Side chains at a minibinder interface with an OmpR/PhoB-type domain

A tryptophan, the only one in the target's sequence, marked the binding site, amid hydrophobic side chains flanked by lysine and arginine. The target was a bacterial OmpR/PhoB-type domain-containing protein, and the binder a helical protein of 70 residues. All structures and binding effects here were computed, not measured.

Target sequence: MARIKSLLRRVPKTEHEVYQVANLELNRLTREVFRDRQKIELTQKEFALLQLLMEHQSEVLTRTQIASLVWNINFNTDTNVVDVVVRRLRSKIDDHFSPKLIHTVRGMGYKLDAQA

Starting binder: SRKEELIEEAKELIKEAQELIKQKKVKELLRLFREFRRVYRMLKKEESLDEIEDIELFYEVIEKLVKRNQ

Modelled complex:
């Protein structure tokens, strides 16, 4: 049962993959991002972070996991570029929209989730 | 080109800064930041948003650390 629903849901094995969470949409091929149907301009790292969070919807990713996957660097120091990019991403796709999608999980990291 | 040389210099400064932060050598980080700030200001005059994004992000992080220790 679950595999059949998963297969029906997974139509796009194509080069064109669109991630959608609530009113947030990310197109991997065109690199276009929309929030509430408004086009959002992101830098390369902001886009990579957003795609990563959407690929792992509802999962908490640690700062170390994010740094490794987005920057190919492991950071265990007070120099935490992840927090900077998350702040910038929030300012573009979250602060002026509803629902809020990017969540901080204290002591662990960040997740993207439409619902609690 | 001069831009490419500045980018490479900034990358070396970032690597050195990361090591100083890891070792908690604050005074040396403050000294390095003066050099990094000069290089970064020269890079900001160039148009290359994607090429300098990582440099800008690390500059912001290091600048905040330096300000906390001044």
């Amino acid at each position: 049962m679950a595999r059949i629903k998963s297969l029906l849901r997974r139509v796009p094995k194509t080069e064109h993959e669109v991630y959608q969470v609530a009113n947030l949409e990310l197109n991997r091929l065109t690199r276009e991002v929309f929030r509430d149907r408004q086009k959002i301009e992101l830098t390369q790292k902001e886009f990579a972070l957003l795609q990563l969070l959407m690929e792992h919807q509802s999962e908490v990713l640690t700062r170390t996991q994010i740094a490794s996957l987005v920057w190919n660097i492991n950071f265990n120091t007070d120099t935490n570029v992840v927090d900077v990019v998350v702040r910038r991403l929030r300012s573009k796709i979250d602060d002026h929209f509803s629902p809020k999608l990017i969540h901080t999980v204290r002591g662990m990291g960040y997740k993207l989730d439409a619902q609690a | 080109s001069r831009k490419e040389e500045l980018i490479e210099e900034a990358k070396e400064l970032i690597k050195e800064a990361q090591e100083l932060i890891k070792q908690k050598k604050v005074k040396e980080l403050l000294r390095l930041f003066r050099e990094f700030r000069r290089v970064y200001r020269m890079l900001k005059k160039e148009e290359s948003l994607d090429e300098i994004e990582d440099i800008e992000l690390f500059y912001e992080v290091i600048e905040k650390l330096v300000k906390r220790n001044q």

The binder's third helix supplied most of the starting contacts. Each round made substitutions in the baseline, the best design up to that point, and was judged against it.

Round 1 changed binder leucine 65 to asparagine, and the prediction, in a word, was better. Neither side chain, on the third helix, touched the target steadily, and binder Leu57 lost its contact with target Val84, so the contacts did not explain the gain. Asn65 entered the baseline.

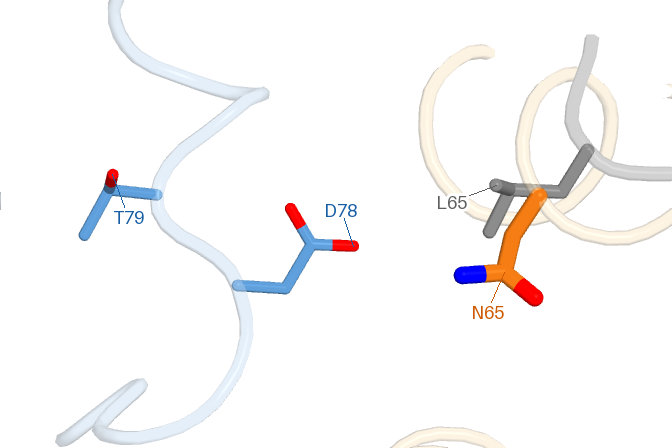
Leucine 65 (gray) to asparagine (orange), with target Asp78 and Thr79 in blue. Each close-up shows one of several predicted models, with close polar atoms joined by dashes; the text goes by what most predictions agree on, which may be fewer bonds.

In round 2, glutamate 53 to proline with arginine 68 to isoleucine was predicted to reduce affinity greatly. Glu53 had hydrogen-bonded to target Thr43 and the backbone of Gln44 and Lys45, while binder Arg68 had no steady partner. The variant could not be placed reliably. Proline cannot supply those bonds and may have distorted the third helix, though neither substitution was tested alone.

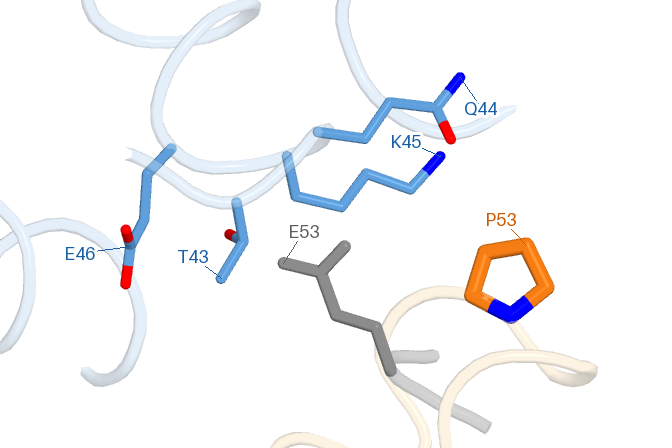
Glutamate 53 to proline, overlaid on the earlier pose beside target Thr43, Gln44 and Lys45.

The round 3 variant, phenylalanine 58 to isoleucine, was expected to bind far less avidly than the baseline. The ring had reached from the third helix to target Phe75 and Val81, and without it no dependable arrangement emerged. A smaller, branched side chain probably covered that hydrophobic patch poorly.

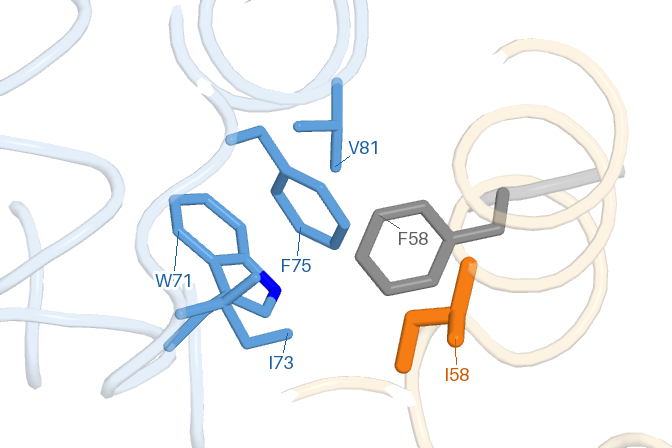
Phenylalanine 58 to isoleucine, with target Trp71, Ile73, Phe75 and Val81.

When glutamate 56 to alanine was modeled in round 4, the complex was destabilized. Glu56, also on the third helix, had formed a salt bridge with target Arg88. A methyl group cannot pair with arginine, which may explain why the binder's position became uncertain.

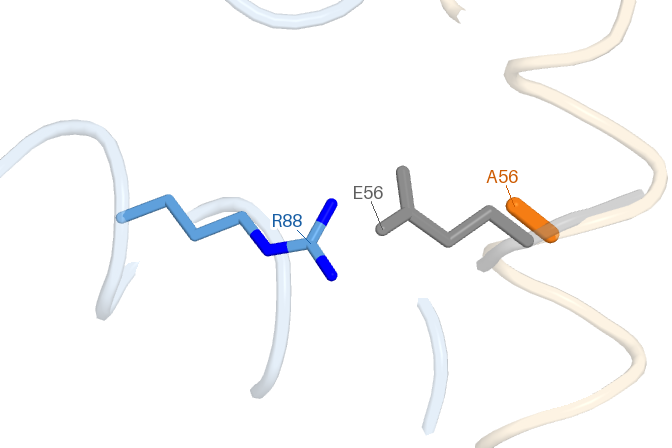
Glutamate 56 to alanine, with target Arg88.

For round 5, valine 61 to alanine, the one-word prediction was better. Both residues rested against target Asn80 and Val81, while binder Leu57 gave up its contact with target Val81. Alanine may have fitted this close approach more easily, and it favors a helix more than valine does. Ala61 joined Asn65 in the baseline.

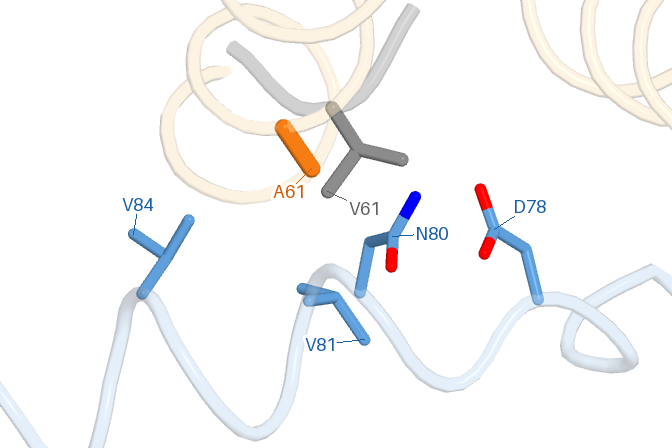
Valine 61 to alanine, with target Asn80 and Val81.

Round 6 combined aspartate 50 to glutamate with leucine 57 to aspartate and was predicted to reduce affinity sharply. Asp50 had hydrogen-bonded to target Gln44, and binder Leu57 had lain against target Lys45 and Arg88. No trustworthy pose remained. Burying a short, charged side chain mid-interface was plausibly costly, but the change at position 50 could have contributed.

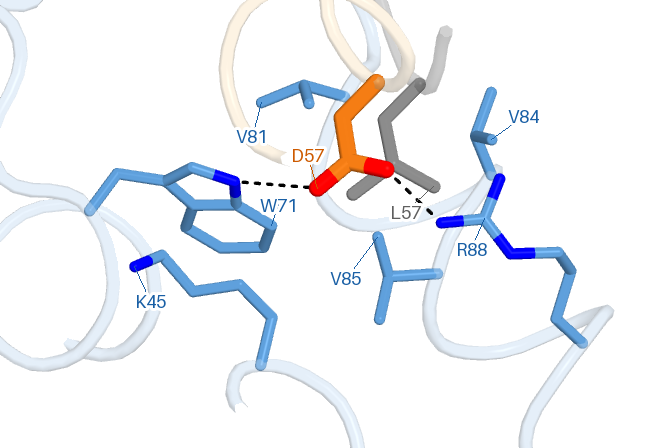
Leucine 57 to aspartate, with target Lys45, Trp71, Val85 and Arg88.

The round 7 variant, lysine 11 to tyrosine with glutamate 53 to glutamine, was expected to bind much less avidly. The binder shifted, and position 11 on its first helix, previously unengaged, met target Trp71 and Ile73. Binder Gln53 lacked the glutamate's hydrogen bonds and only grazed target Arg88. Binder Asp54 switched its salt bridge from target Lys45 to Arg88, binder Glu56 lost its bridge, and Leu57 moved from target Lys45 to Val81 and Val84. The new packing apparently could not compensate.

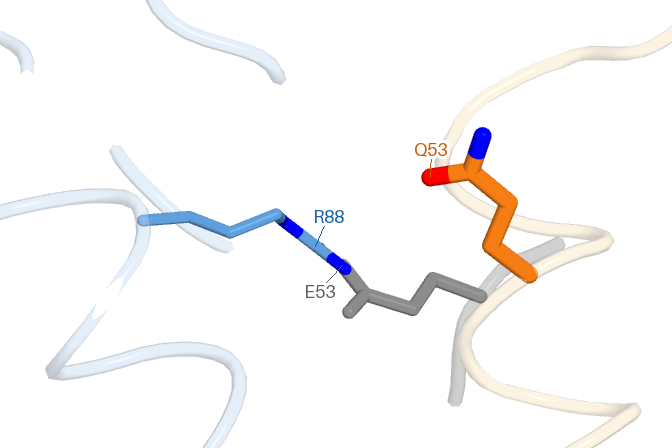
Glutamate 53 to glutamine near target Arg88, with the earlier binder overlaid on the variant's pose.

When phenylalanine 58 to isoleucine was modeled on the Ala61 baseline in round 8, the complex was strongly destabilized. Here the ring had touched target Trp71, Ile73, Phe75 and Val81. Isoleucine again gave no settled placement, suggesting that this partly aromatic patch suited a broad, flat partner.

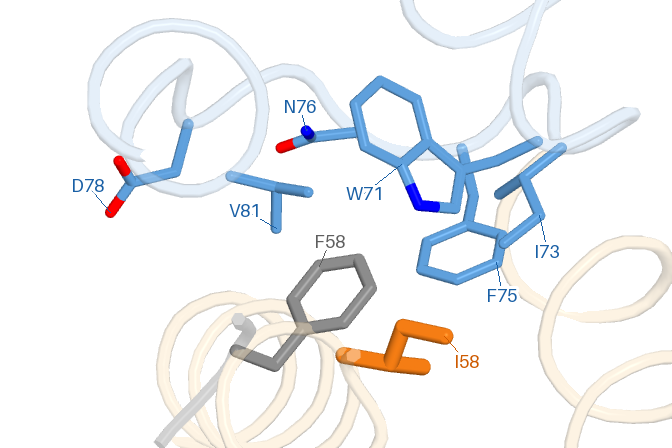
Phenylalanine 58 to isoleucine, among target Trp71, Ile73, Phe75 and Val81.

Summed up in a word, the prediction for round 9, glutamine 18 to methionine, was neutral. From the first helix, Gln18 had brushed the target loop from Phe75 to Asp78, whereas methionine leaned on Phe75. That hydrophobic contact brought no evident benefit, and Gln18 stayed.

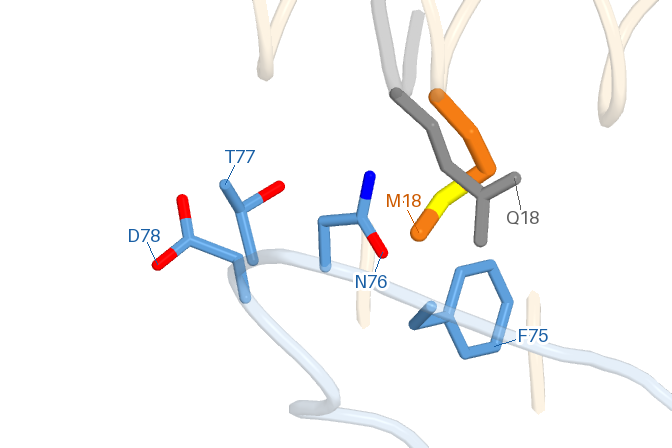
Glutamine 18 to methionine, with target Phe75 through Asp78.

In round 10, glutamine 18 to lysine with lysine 64 to isoleucine was predicted to preserve affinity. Lys18 lay against target Phe75. On the third helix, Lys64 had sat near the similarly charged target Arg87; isoleucine instead touched target Asn80, which also gained a hydrogen bond to the backbone of binder Ala61. These seemingly helpful contacts did not explain the flat result, and neither substitution was kept.

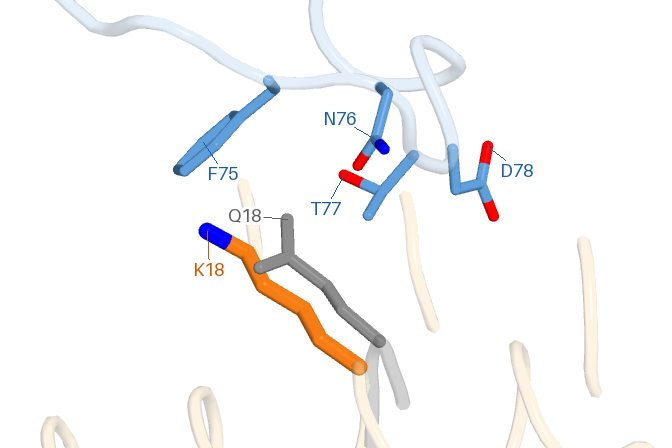
Glutamine 18 to lysine, with target Phe75 through Asp78.

The round 11 variant, lysine 15 to phenylalanine with aspartate 54 to tryptophan, was expected to bind far less avidly. Lys15, on the first helix, had made no lasting contact, but Asp54, on the third, had formed a salt bridge with target Lys45 and a hydrogen bond to Trp71. Losing both was the likelier reason that no clear pose emerged, although this round could not separate the substitutions.

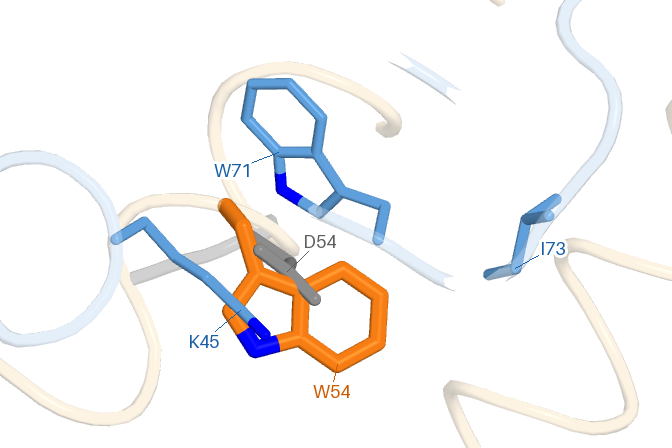
Aspartate 54 to tryptophan, with target Lys45, Trp71 and Ile73.

When aspartate 54 to leucine was modeled alone in round 12, the complex was severely destabilized, with no reliable placement. Leucine resembles aspartate in shape but can neither pair with target Lys45 nor accept a hydrogen bond from Trp71. The missing carboxylate, more than added bulk, could therefore account for both results at this position.

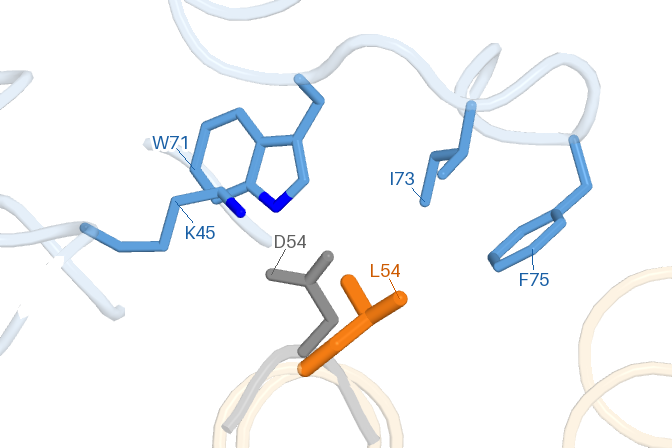
Aspartate 54 to leucine, overlaid on the earlier pose beside target Lys45 and Trp71.

For round 13, glutamate 60 to glutamine, the prediction took two words: much worse. Glu60 had extended from the third helix across target Val84 to form a salt bridge with Arg88. Glutamine kept the length but left the pose uncertain, which pointed to the charge as the important feature.

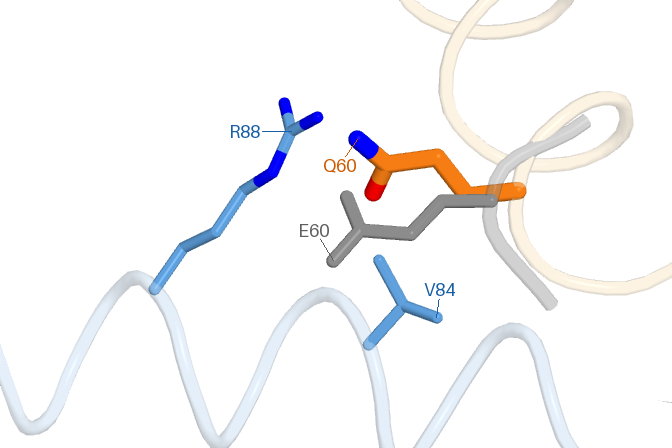
Glutamate 60 to glutamine, with target Val84 and Arg88.

Round 14, isoleucine 14 to methionine with phenylalanine 58 to isoleucine, was predicted to lower affinity far below the baseline. Position 14, on the first helix, had no steady contact either way. The binder adopted another pose, in which Ile58 only skimmed target Trp71 and Ile73. Methionine evidently did not make up for the ring's wider packing.

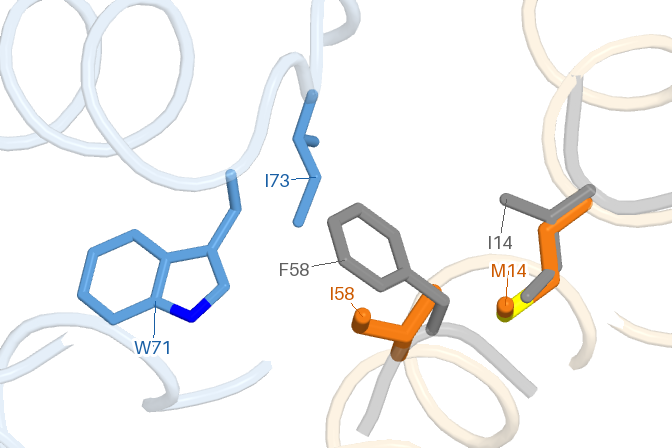
Isoleucine 14 to methionine and phenylalanine 58 to isoleucine, with target Trp71 and Ile73 and the earlier binder overlaid on the variant's pose.

The round 15 variant, glutamate 53 to glutamine alone, was expected to bind far less avidly and could not be positioned with confidence. This substitution was thus damaging even without Tyr11. A neutral amide was probably a poorer partner than a carboxylate for target Thr43 and the Lys45 backbone, at the start of a helix where negative charge is generally favored.

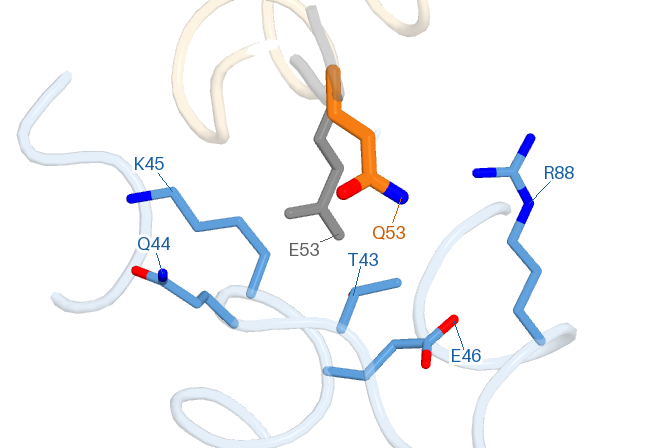
Glutamate 53 to glutamine, with target Thr43, Gln44 and Lys45.

When glutamate 56 to isoleucine was modeled in round 16, the complex was greatly destabilized and its geometry unresolved. Like alanine, isoleucine could not form the bridge to target Arg88. Its branched bulk may have added a penalty, though the two were compared with different baselines.

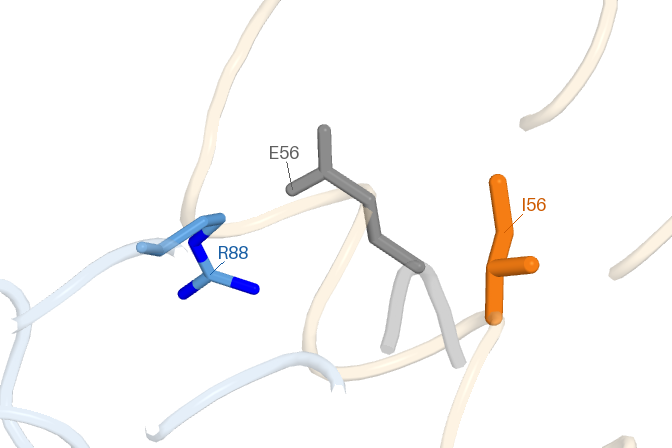
Glutamate 56 to isoleucine, with target Arg88.

Round 17 paired glutamate 53 to glutamine with glutamate 60 to serine, and the prediction, in short, was far worse. The carboxylates facing target Thr43 and Arg88 at these positions were both gone, and no convincing pose appeared. Because Gln53 alone had been so costly, the serine's share was unknown.

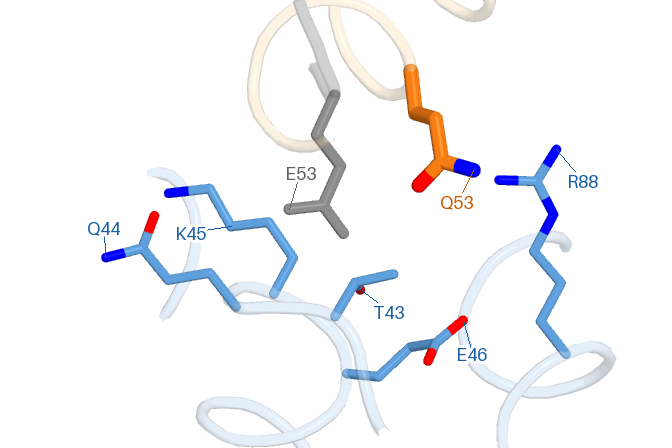
Glutamate 53 to glutamine, beside target Thr43, Lys45 and Arg88.

In round 18, glutamate 47 to alanine with lysine 64 to glutamate was predicted to enhance affinity greatly. Position 47, in a binder loop, had no steady target contact before or after. Glu64 turned a like-charge encounter with target Arg87 into a salt bridge. That reversal was the plausible cause, since merely removing the charge in round 10 had accompanied no gain, but neither substitution was isolated. Both were kept.

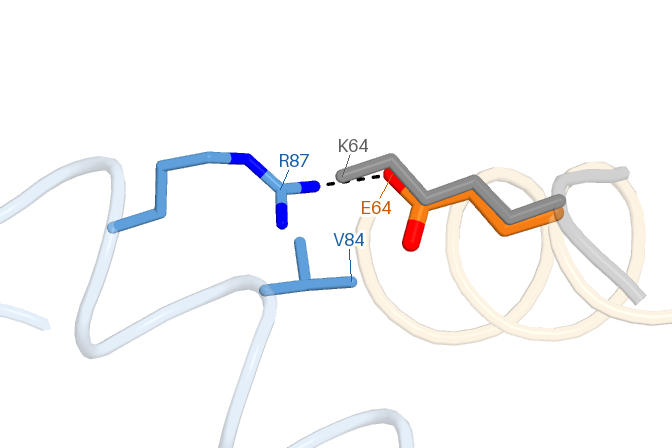
Lysine 64 to glutamate, with target Val84 and Arg87.

This design, carrying Ala47, Ala61, Glu64 and Asn65, was the best overall. It was predicted to bind far better than the start, with a confidently modeled interface.

Final binder: SRKEELIEEAKELIKEAQELIKQKKVKELLRLFREFRRVYRMLKKEASLDEIEDIELFYEAIEENVKRNQ

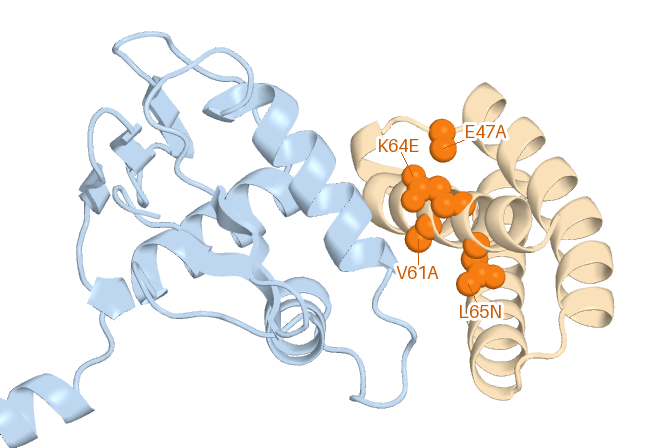
The final complex, with the target pale blue, the binder pale orange and side chains that differ from the start as orange spheres.

The predictions favored an acidic third helix with a hydrophobic center. Binder Glu53 served target Thr43 and the adjoining backbone, binder Asp54 served target Lys45 and Trp71, and binder glutamates 56, 60 and 64 met target Arg87 and Arg88. Between these acids, the models favored an aromatic ring at 58, a small alanine at 61 and, less certainly, leucine at 57. Asn65 helped without an evident contact, and position 18 tolerated change. The predictions argued against removing the charge at 53, 54, 56 or 60, or trading the ring at 58 for isoleucine, and, on evidence from paired substitutions only, against aspartate at 57 or a positive charge at 64.